The starting design is an 83-residue minibinder that lays its first strand alongside a strand of its target, an NADPH-dependent FMN reductase from Eubacteriales, and rests its first helix against a target helix.

Target sequence: MKALVILGSPRKKMNTDLLLEEVIRGLKSKQVEVDKVELSRLKFDPCISCYACGRTGACYKKDDMTEIYSKFDNSDIIVIGSPIYFNSVTAITKAMIDRCQSFWSSKYVLHHASIDKSKKRKGLFVGVGGAKQGKEGFIGATMVMDLFFKAINTVYMDNMLIDNTDEVFVGDSKEMLTAAYEMGVRLAEE

Starting design: SSEEEEDEALRRFLRRVAPRYETFDPDDDADEVQERTVVFLGSDDPDLPDAREVKIRATRKDGRITTEIRVRLADGRVRDFDL

In silico complex, binder last:
């Protein structure tokens, strides 16, 4: 069983990264092989709306996204973690998602999905707000994630939505770290 | 009672957000069940009960969608809703 964990934070060792590391620890406790990708370390351009994927089912651009497509295909578990900026995921996370337009096109335009539809993939979104934004402050991000997981043939099963981290640092909250660990265990247990 | 006020607040919140967690493909009319869990941590909203975990089960059968929701509160109490 393989998991792909994507960090959409522009900086390491902050709240989102700490939560994803606990999710990873939970996954590894159940012998899941984990591949962690930090988007801030990748060099890739956003989608330019060229529409080539509407004809081929693949993005023609060759950059650090090129290897990410096969990582989605080969994984049984997909975890996306992002800070919440302006009610949604970070710009770099959205840029990665937009570059996955090829999966959407292959599935819904060409009717020949370029991702393995027989694999039962499970998806988790981890959203982290610095301010107190209430339970409705995550809806923009979860609407984005809903279409994204659908495009990559992944069951969007779980969300972990945390706010107020400007006042309660994740590293100082046993409750937040334990919940992230348990979420990793839950994902591994099918 | 305060329980009735709590349930009404939860129902108002769930009616606003549950359609956003429902994700049936409009081009696929097959019968389907979707289940999604949301865990909330951090600050409490003073105008809402302290919902910790929301499980949403949406069923499409014969083209009709029904939605069942189970909420677990921070104190462990469980509430069930149909929408």
């Amino acid at each position: 069983m393989k998991a792909l964990v994507i960090l959409g934070s522009p900086r390491k060792k902050m709240n989102t990264d700490l939560l994803l590391e606990e999710v990873i620890r939970g996954l590894k406790s159940k012998q899941v092989e984990v591949d962690k990708v930090e988007l801030s370390r990748l060099k890739f351009d956003p989608c330019i709306s060229c529409y080539a994927c509407g004809r081929t089912g693949a993005c023609y651009k060759k950059d650090d996204m090129t290897e990410i497509y096969s990582k989605f295909d080969n994984s049984d578990i997909i975890v996306i973690g992002s800070p919440i900026y302006f009610n949604s995921v970070t710009a770099i996370t959205k840029a990665m998602i937009d570059r996955c337009q090829s999966f959407w096109s292959s599935k819904y335009v060409l009717h020949h999905a370029s991702i393995d539809k027989s694999k039962k993939r499970k998806g988790l979104f981890v959203g982290v707000g610095g301010a107190k934004q209430g339970k409705e402050g995550f809806i923009g991000a979860t609407m984005v994630m809903d279409l994204f997981f659908k495009a990559i043939n992944t069951v969007y099963m779980d969300n972990m939505l945390i706010d107020n981290t400007d006042e309660v640092f994740v590293g100082d909250s046993k409750e937040m770290l334990t919940a992230a660990y348990e979420m990793g265990v839950r994902l591994a247990e099918e | 009672s305060s329980e009735e006020e709590e349930d009404e607040a939860l129902r108002r919140f769930l009616r606003r957000v549950a359609p956003r967690y429902e994700t049936f493909d409009p081009d696929d009319d097959a019968d389907e069940v979707q289940e999604r869990t949301v865990v909330f941590l951090g600050s409490d909203d003073p105008d809402l009960p302290d919902a910790r975990e929301v499980k949403i089960r949406a069923t499409r059968k014969d083209g009709r969608i029904t939605t069942e929701i189970r909420v677990r509160l921070a104190d462990g109490r469980v509430r069930d809703f149909d929408l």

Binder residues Thr37, Val39 and Leu41 form backbone hydrogen bonds along the target from Met157 to Asp163. The binder helix covers the target's Lys135, Glu136, Ile139, Thr142 and Met143, while binder Arg16, Arg36 and Arg52 make salt bridges to target Glu136, Asp146 and Glu175, respectively. However plausible they look, all structures and binding effects described here are computed, not measured.

What happens when R36S and S43E are made together? Binder Arg36, in the first strand, pairs with target Asp146 and both touches Tyr156 and hydrogen-bonds to its backbone. Ser43, in the following loop, hydrogen-bonds to target Asp163 and touches Lys132 and Asn164.

Prediction: The variant scores below the start, which remains the working design. It cannot be placed reliably on the target. Losing a salt bridge and bringing an acid near Asp163 could both contribute.

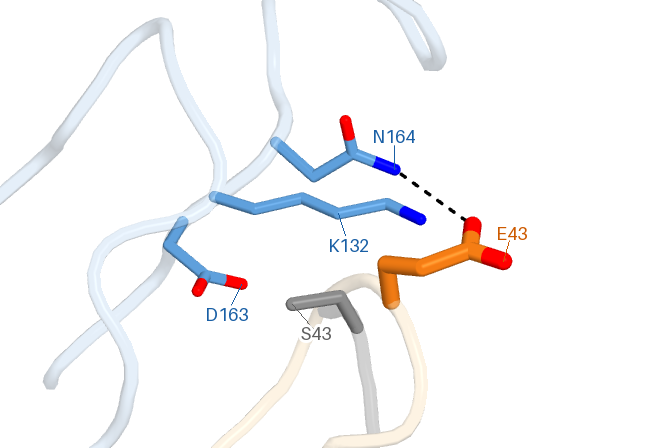
S43E near target Lys132, Asp163 and Asn164, with the old side chain gray, the new one orange and target residues blue. Dashes in these pictures mark polar contacts in a single prediction; only those that persist from model to model count as bonds in the text.

How does T23R fare, given that this binder loop threonine hydrogen-bonds to target Asp146 and, through its backbone, to Lys150?

Prediction: It scores about level with the working design and is not kept. Arginine retains only the backbone bond, which suggests that threonine's contact with Asp146 is dispensable.

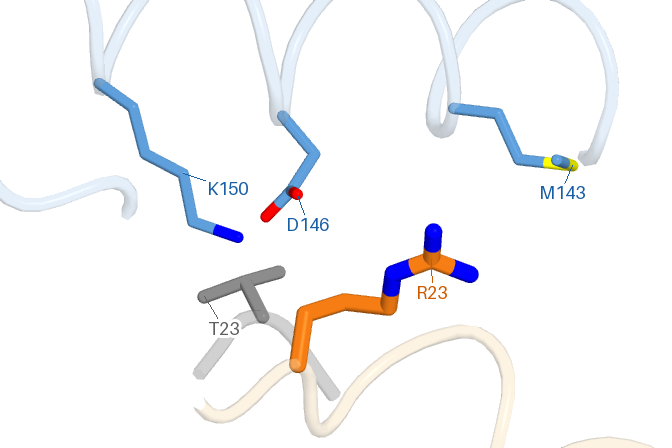
T23R beside target Met143, Asp146 and Lys150.

What if that threonine is changed by T23Y, together with V39Y? Binder Val39 pairs its backbone with target Asn159 and Leu161 and rests against Met183.

Prediction: This step is computed to be unfavorable and leaves the binding geometry uncertain. Since position 23 tolerates arginine, a bulky ring at 39 is the likelier cause, though neither tyrosine is tested alone.

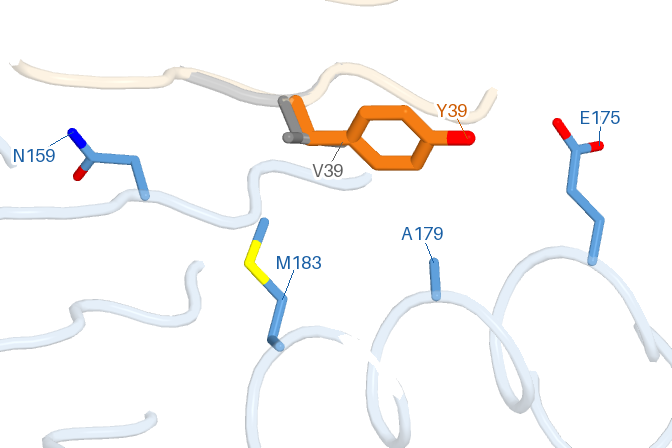
V39Y among target Asn159, Glu175, Ala179 and Met183.

What follows from L41F with I56L? Binder Leu41 lies against target Ile162, Glu175 and Met176, whereas Ile56, in the second strand, has no lasting target contact.

Prediction: The pair scores above the start and becomes the working design. Phe41 keeps leucine's contacts and also reaches target Met160 and Ala179, although binder Thr37 loses its hydrogen bond to target Arg186. Fuller coverage of this largely hydrophobic patch probably explains the gain, but I56L may contribute.

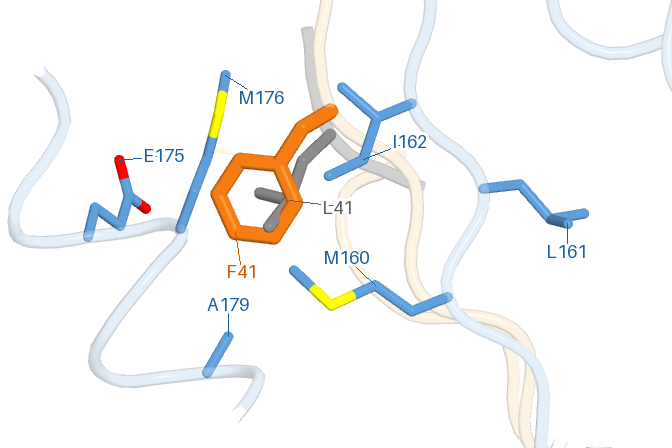
L41F with target Met160, Ile162, Glu175, Met176 and Ala179.

Does D82E matter, at a position in the binder's fourth strand that makes no persistent contact with the target?

Prediction: It is computed to be neutral and is left out. Glutamate keeps the charge and likewise stays off the interface.

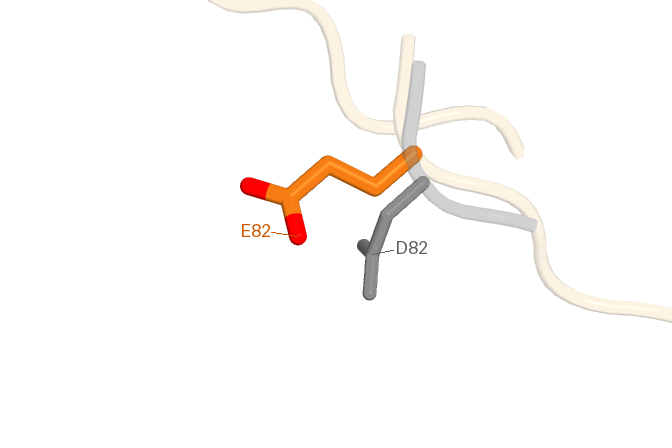
D82E, with no target residue close enough to draw.

How do R36V and S43D compare with the working design? They replace the binder's arginine partner for target Asp146 and its serine partner for Asp163.

Prediction: The variant scores far below it, with no dependable placement on the target. Valine cannot form the salt bridge, and aspartate may repel Asp163. As in the first step, the two effects cannot be separated.

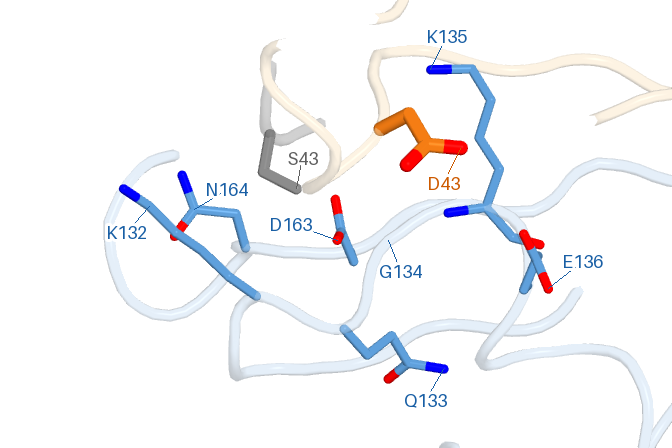
S43D laid onto the earlier design's pose, near target Lys132, Asp163 and Asn164.

What is the effect of T37S with F40E in the binder's first strand? Thr37 makes backbone bonds to target Met157 and Asn159, and Phe40 lies against target Lys135 and Leu161.

Prediction: The combination is computed to be strongly unfavorable, and no clear binding arrangement emerges. A charge next to hydrophobic Leu161 is a plausible cause, and serine also favors strands less than threonine does.

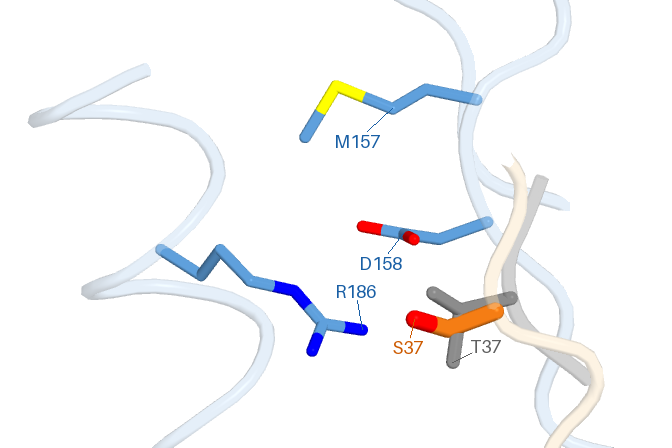
T37S laid onto the earlier design's pose, near target Met157, Asp158 and Arg186.

Where do R20M and G42K lead? Arg20, in the binder helix, touches target Ile139, while loop residue Gly42 just grazes target Asp163 and Asn164.

Prediction: They score far below the working design, and the modelled complex is unreliable. The loop may need glycine's small size or flexibility, though an effect of methionine cannot be excluded.

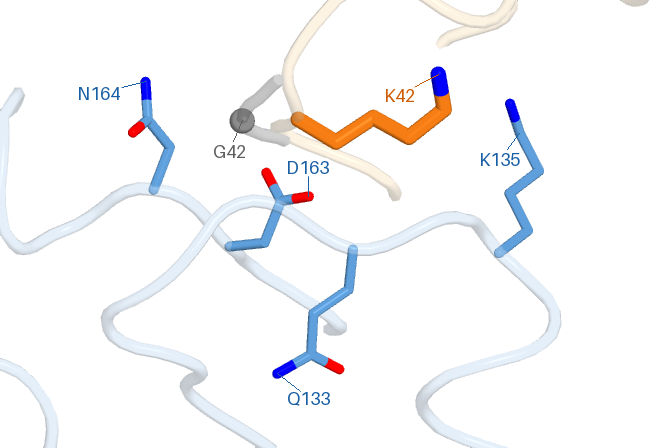
G42K near target Gln133, Lys135, Asp163 and Asn164.

What does D50E do to a binder loop whose aspartate forms a salt bridge with target Lys135?

Prediction: The substitution is computed to be unfavorable. Glu50 hardly meets Lys135, so the longer side chain probably misplaces the charge. Elsewhere, binder Val17 and Thr23 lose packing against target Glu136 and Asp146, while Arg36 gains contact with target Met157.

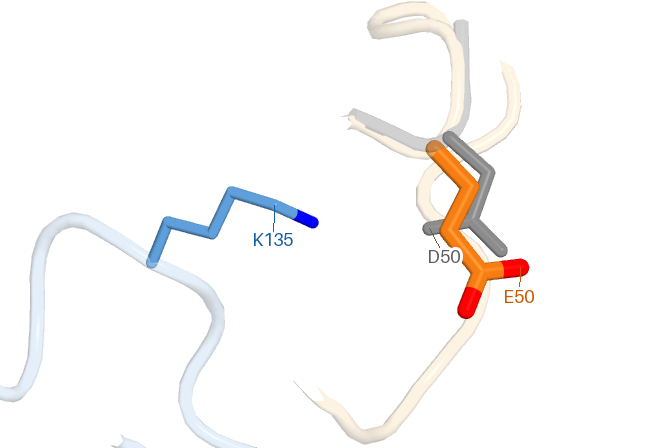
D50E beside target Lys135.

And R52A, which replaces the second-strand arginine that pairs with target Glu175?

Prediction: This single substitution scores far below the working design and leaves no trustworthy pose. Alanine cannot make the salt bridge, which suggests that this charge pair helps hold the binder in place.

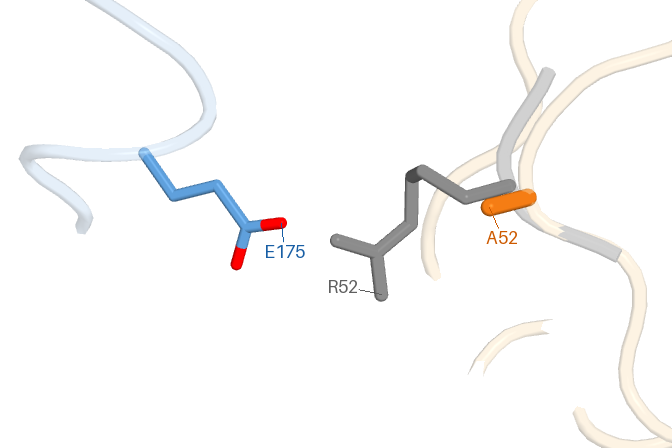
R52A beside target Glu175.

How does the design respond to R20H with V39L? Binder Arg20 touches target Ile139, and the Val39 side chain meets target Met183.

Prediction: The step is computed to be favorable, and both substitutions join the working design. His20 still touches Ile139, while Leu39 keeps valine's contacts and adds target Met160. Leucine's extra reach between the methionines may be the reason, although it is not isolated from the histidine.

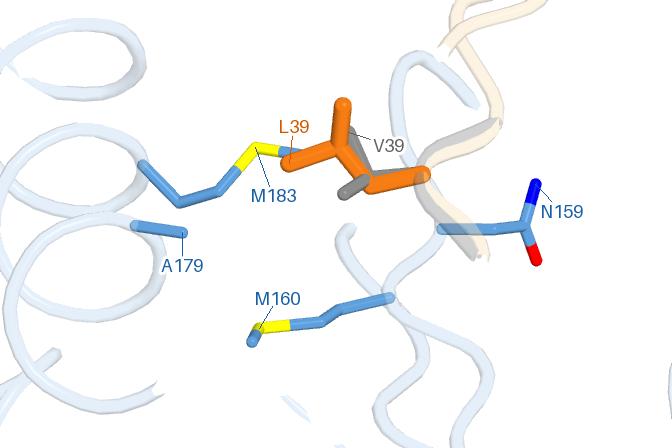
V39L among target Asn159, Met160, Ala179 and Met183.

What comes of A51I, at a binder loop alanine that only brushes target Lys135?

Prediction: It scores above the working design and is carried forward. Ile51 settles against Lys135, and binder Asp45 gains contacts with target Gly134 and Lys135, including a hydrogen bond to the lysine's backbone. The larger side chain probably suits the hydrocarbon stem of the lysine.

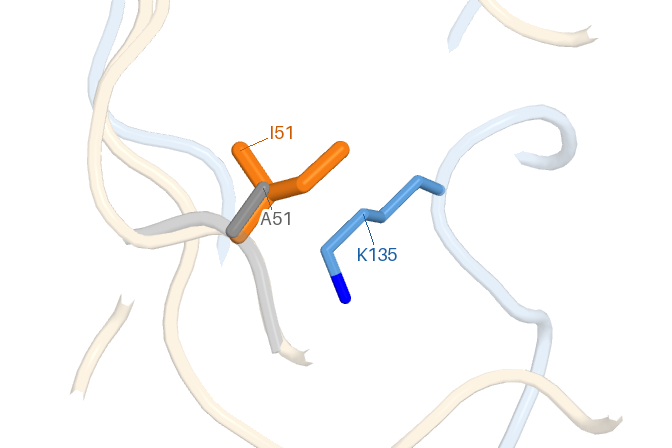
A51I beside target Lys135.

Does E35V make a difference, when this first-strand glutamate has only marginal contact with target Tyr156 and Met157?

Prediction: Valine is computed to be favorable and is kept. It scarcely reaches Met157, so its own contacts do not explain the result, but it may steady the strand. Elsewhere, binder Tyr21 gains a hydrogen bond to target Thr142, and binder Asp25 and Asp27 meet target Lys150 and Lys107, while Thr23 loses packing against target Asp146.

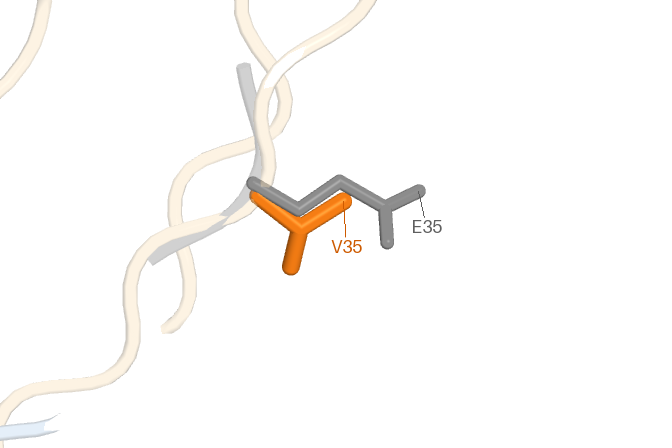
E35V, with no target residue near enough to be shown.

What if V17Y is combined with V35E, which restores that glutamate? Val17, in the binder helix, lies against target Glu136 and Ile139, and Val35 skims target Met157.

Prediction: The variant scores far below the working design. Tyr17 keeps only Ile139. Binder Tyr21 loses its bond to target Thr142 and Asp27 loses target Lys107 and Lys117, although His20 gains target Met143. Undoing E35V probably accounts for some of the drop, and tyrosine may be too large between the helices.

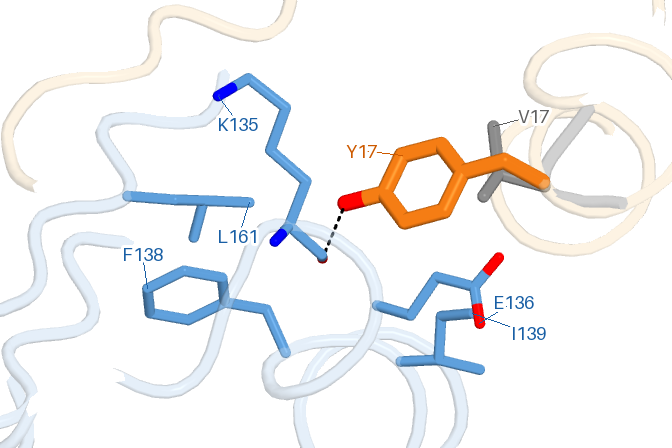
V17Y among target Lys135, Glu136, Phe138, Ile139 and Leu161.

How do L39F and E53K fare together? Binder Leu39 touches target Met160 and Met183, while Glu53, in the second strand, has no stable target contact.

Prediction: The pair is computed to be unfavorable. Phe39 keeps the backbone bonds and Met183 but loses Met160, and Lys53 stays off the interface. Taken with V39Y, this suggests that rings fit poorly here, though both come with a second substitution.

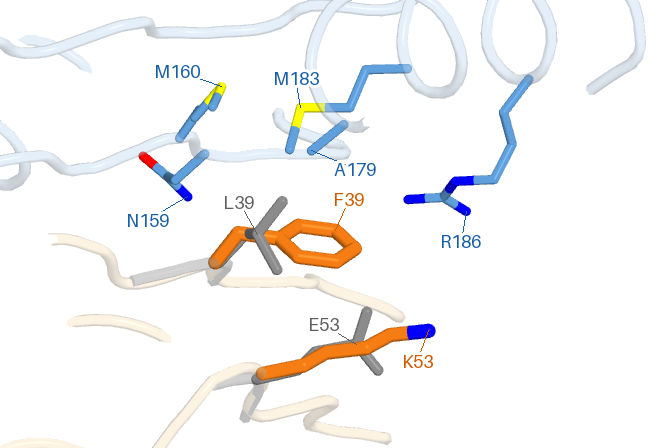
L39F and E53K, with target Asn159, Met160, Ala179, Met183 and Arg186.

What does adding a hydroxyl through F41Y change, where the binder's ring meets target Met160, Ile162, Glu175, Met176 and Ala179?

Prediction: The variant scores on a par with the working design, so phenylalanine stays. Tyrosine makes the same contacts, suggesting that the ring does the work and the hydroxyl adds little.

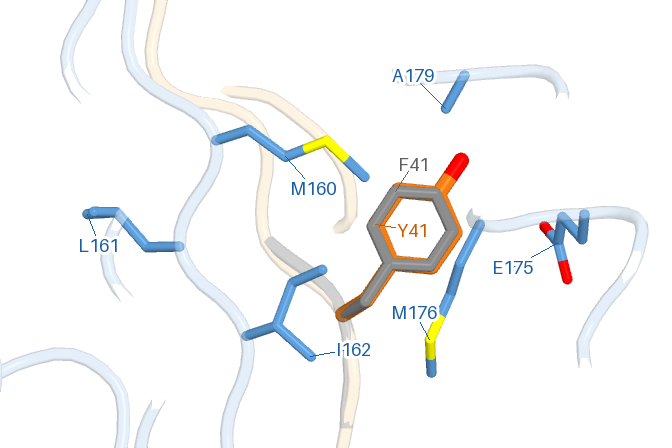
F41Y with target Met160, Ile162, Glu175, Met176 and Ala179.

The best design overall carries R20H, E35V, V39L, L41F, A51I and I56L. It scores far above the start, and its interface is predicted with confidence.

Final design: SSEEEEDEALRRFLRRVAPHYETFDPDDDADEVQVRTVLFFGSDDPDLPDIREVKLRATRKDGRITTEIRVRLADGRVRDFDL

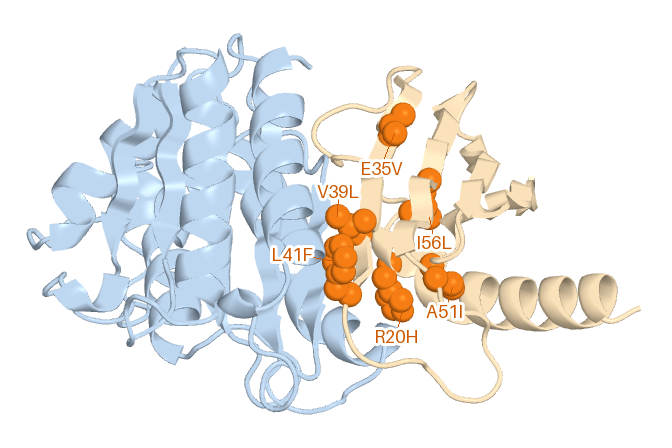
The final complex, with the target pale blue, the binder pale orange and side chains that differ from the start as orange spheres.

Against this target, the predictions favor a binder strand whose positions 37, 39 and 41 pair with the target backbone from Met157 to Asp163. Its side chains do best when hydrophobic and matched to the space: leucine at 39 against target Met160 and Met183, phenylalanine at 40 by Leu161, and an aromatic ring at 41 reaching Met160 and Ala179. Valine at binder position 35 and isoleucine at 51 each help as single substitutions, and the helix covers target Ile139 with Val17, His20 and Tyr21.

Around this core, the predictions favor keeping binder Arg52 for target Glu175 and the short Asp50 near target Lys135. On the weaker evidence of paired substitutions, they also favor Arg36 for target Asp146, Ser43 for target Asp163 and glycine at 42, and they argue against acids at binder positions 40 and 43 and aromatic rings at 17 and 39.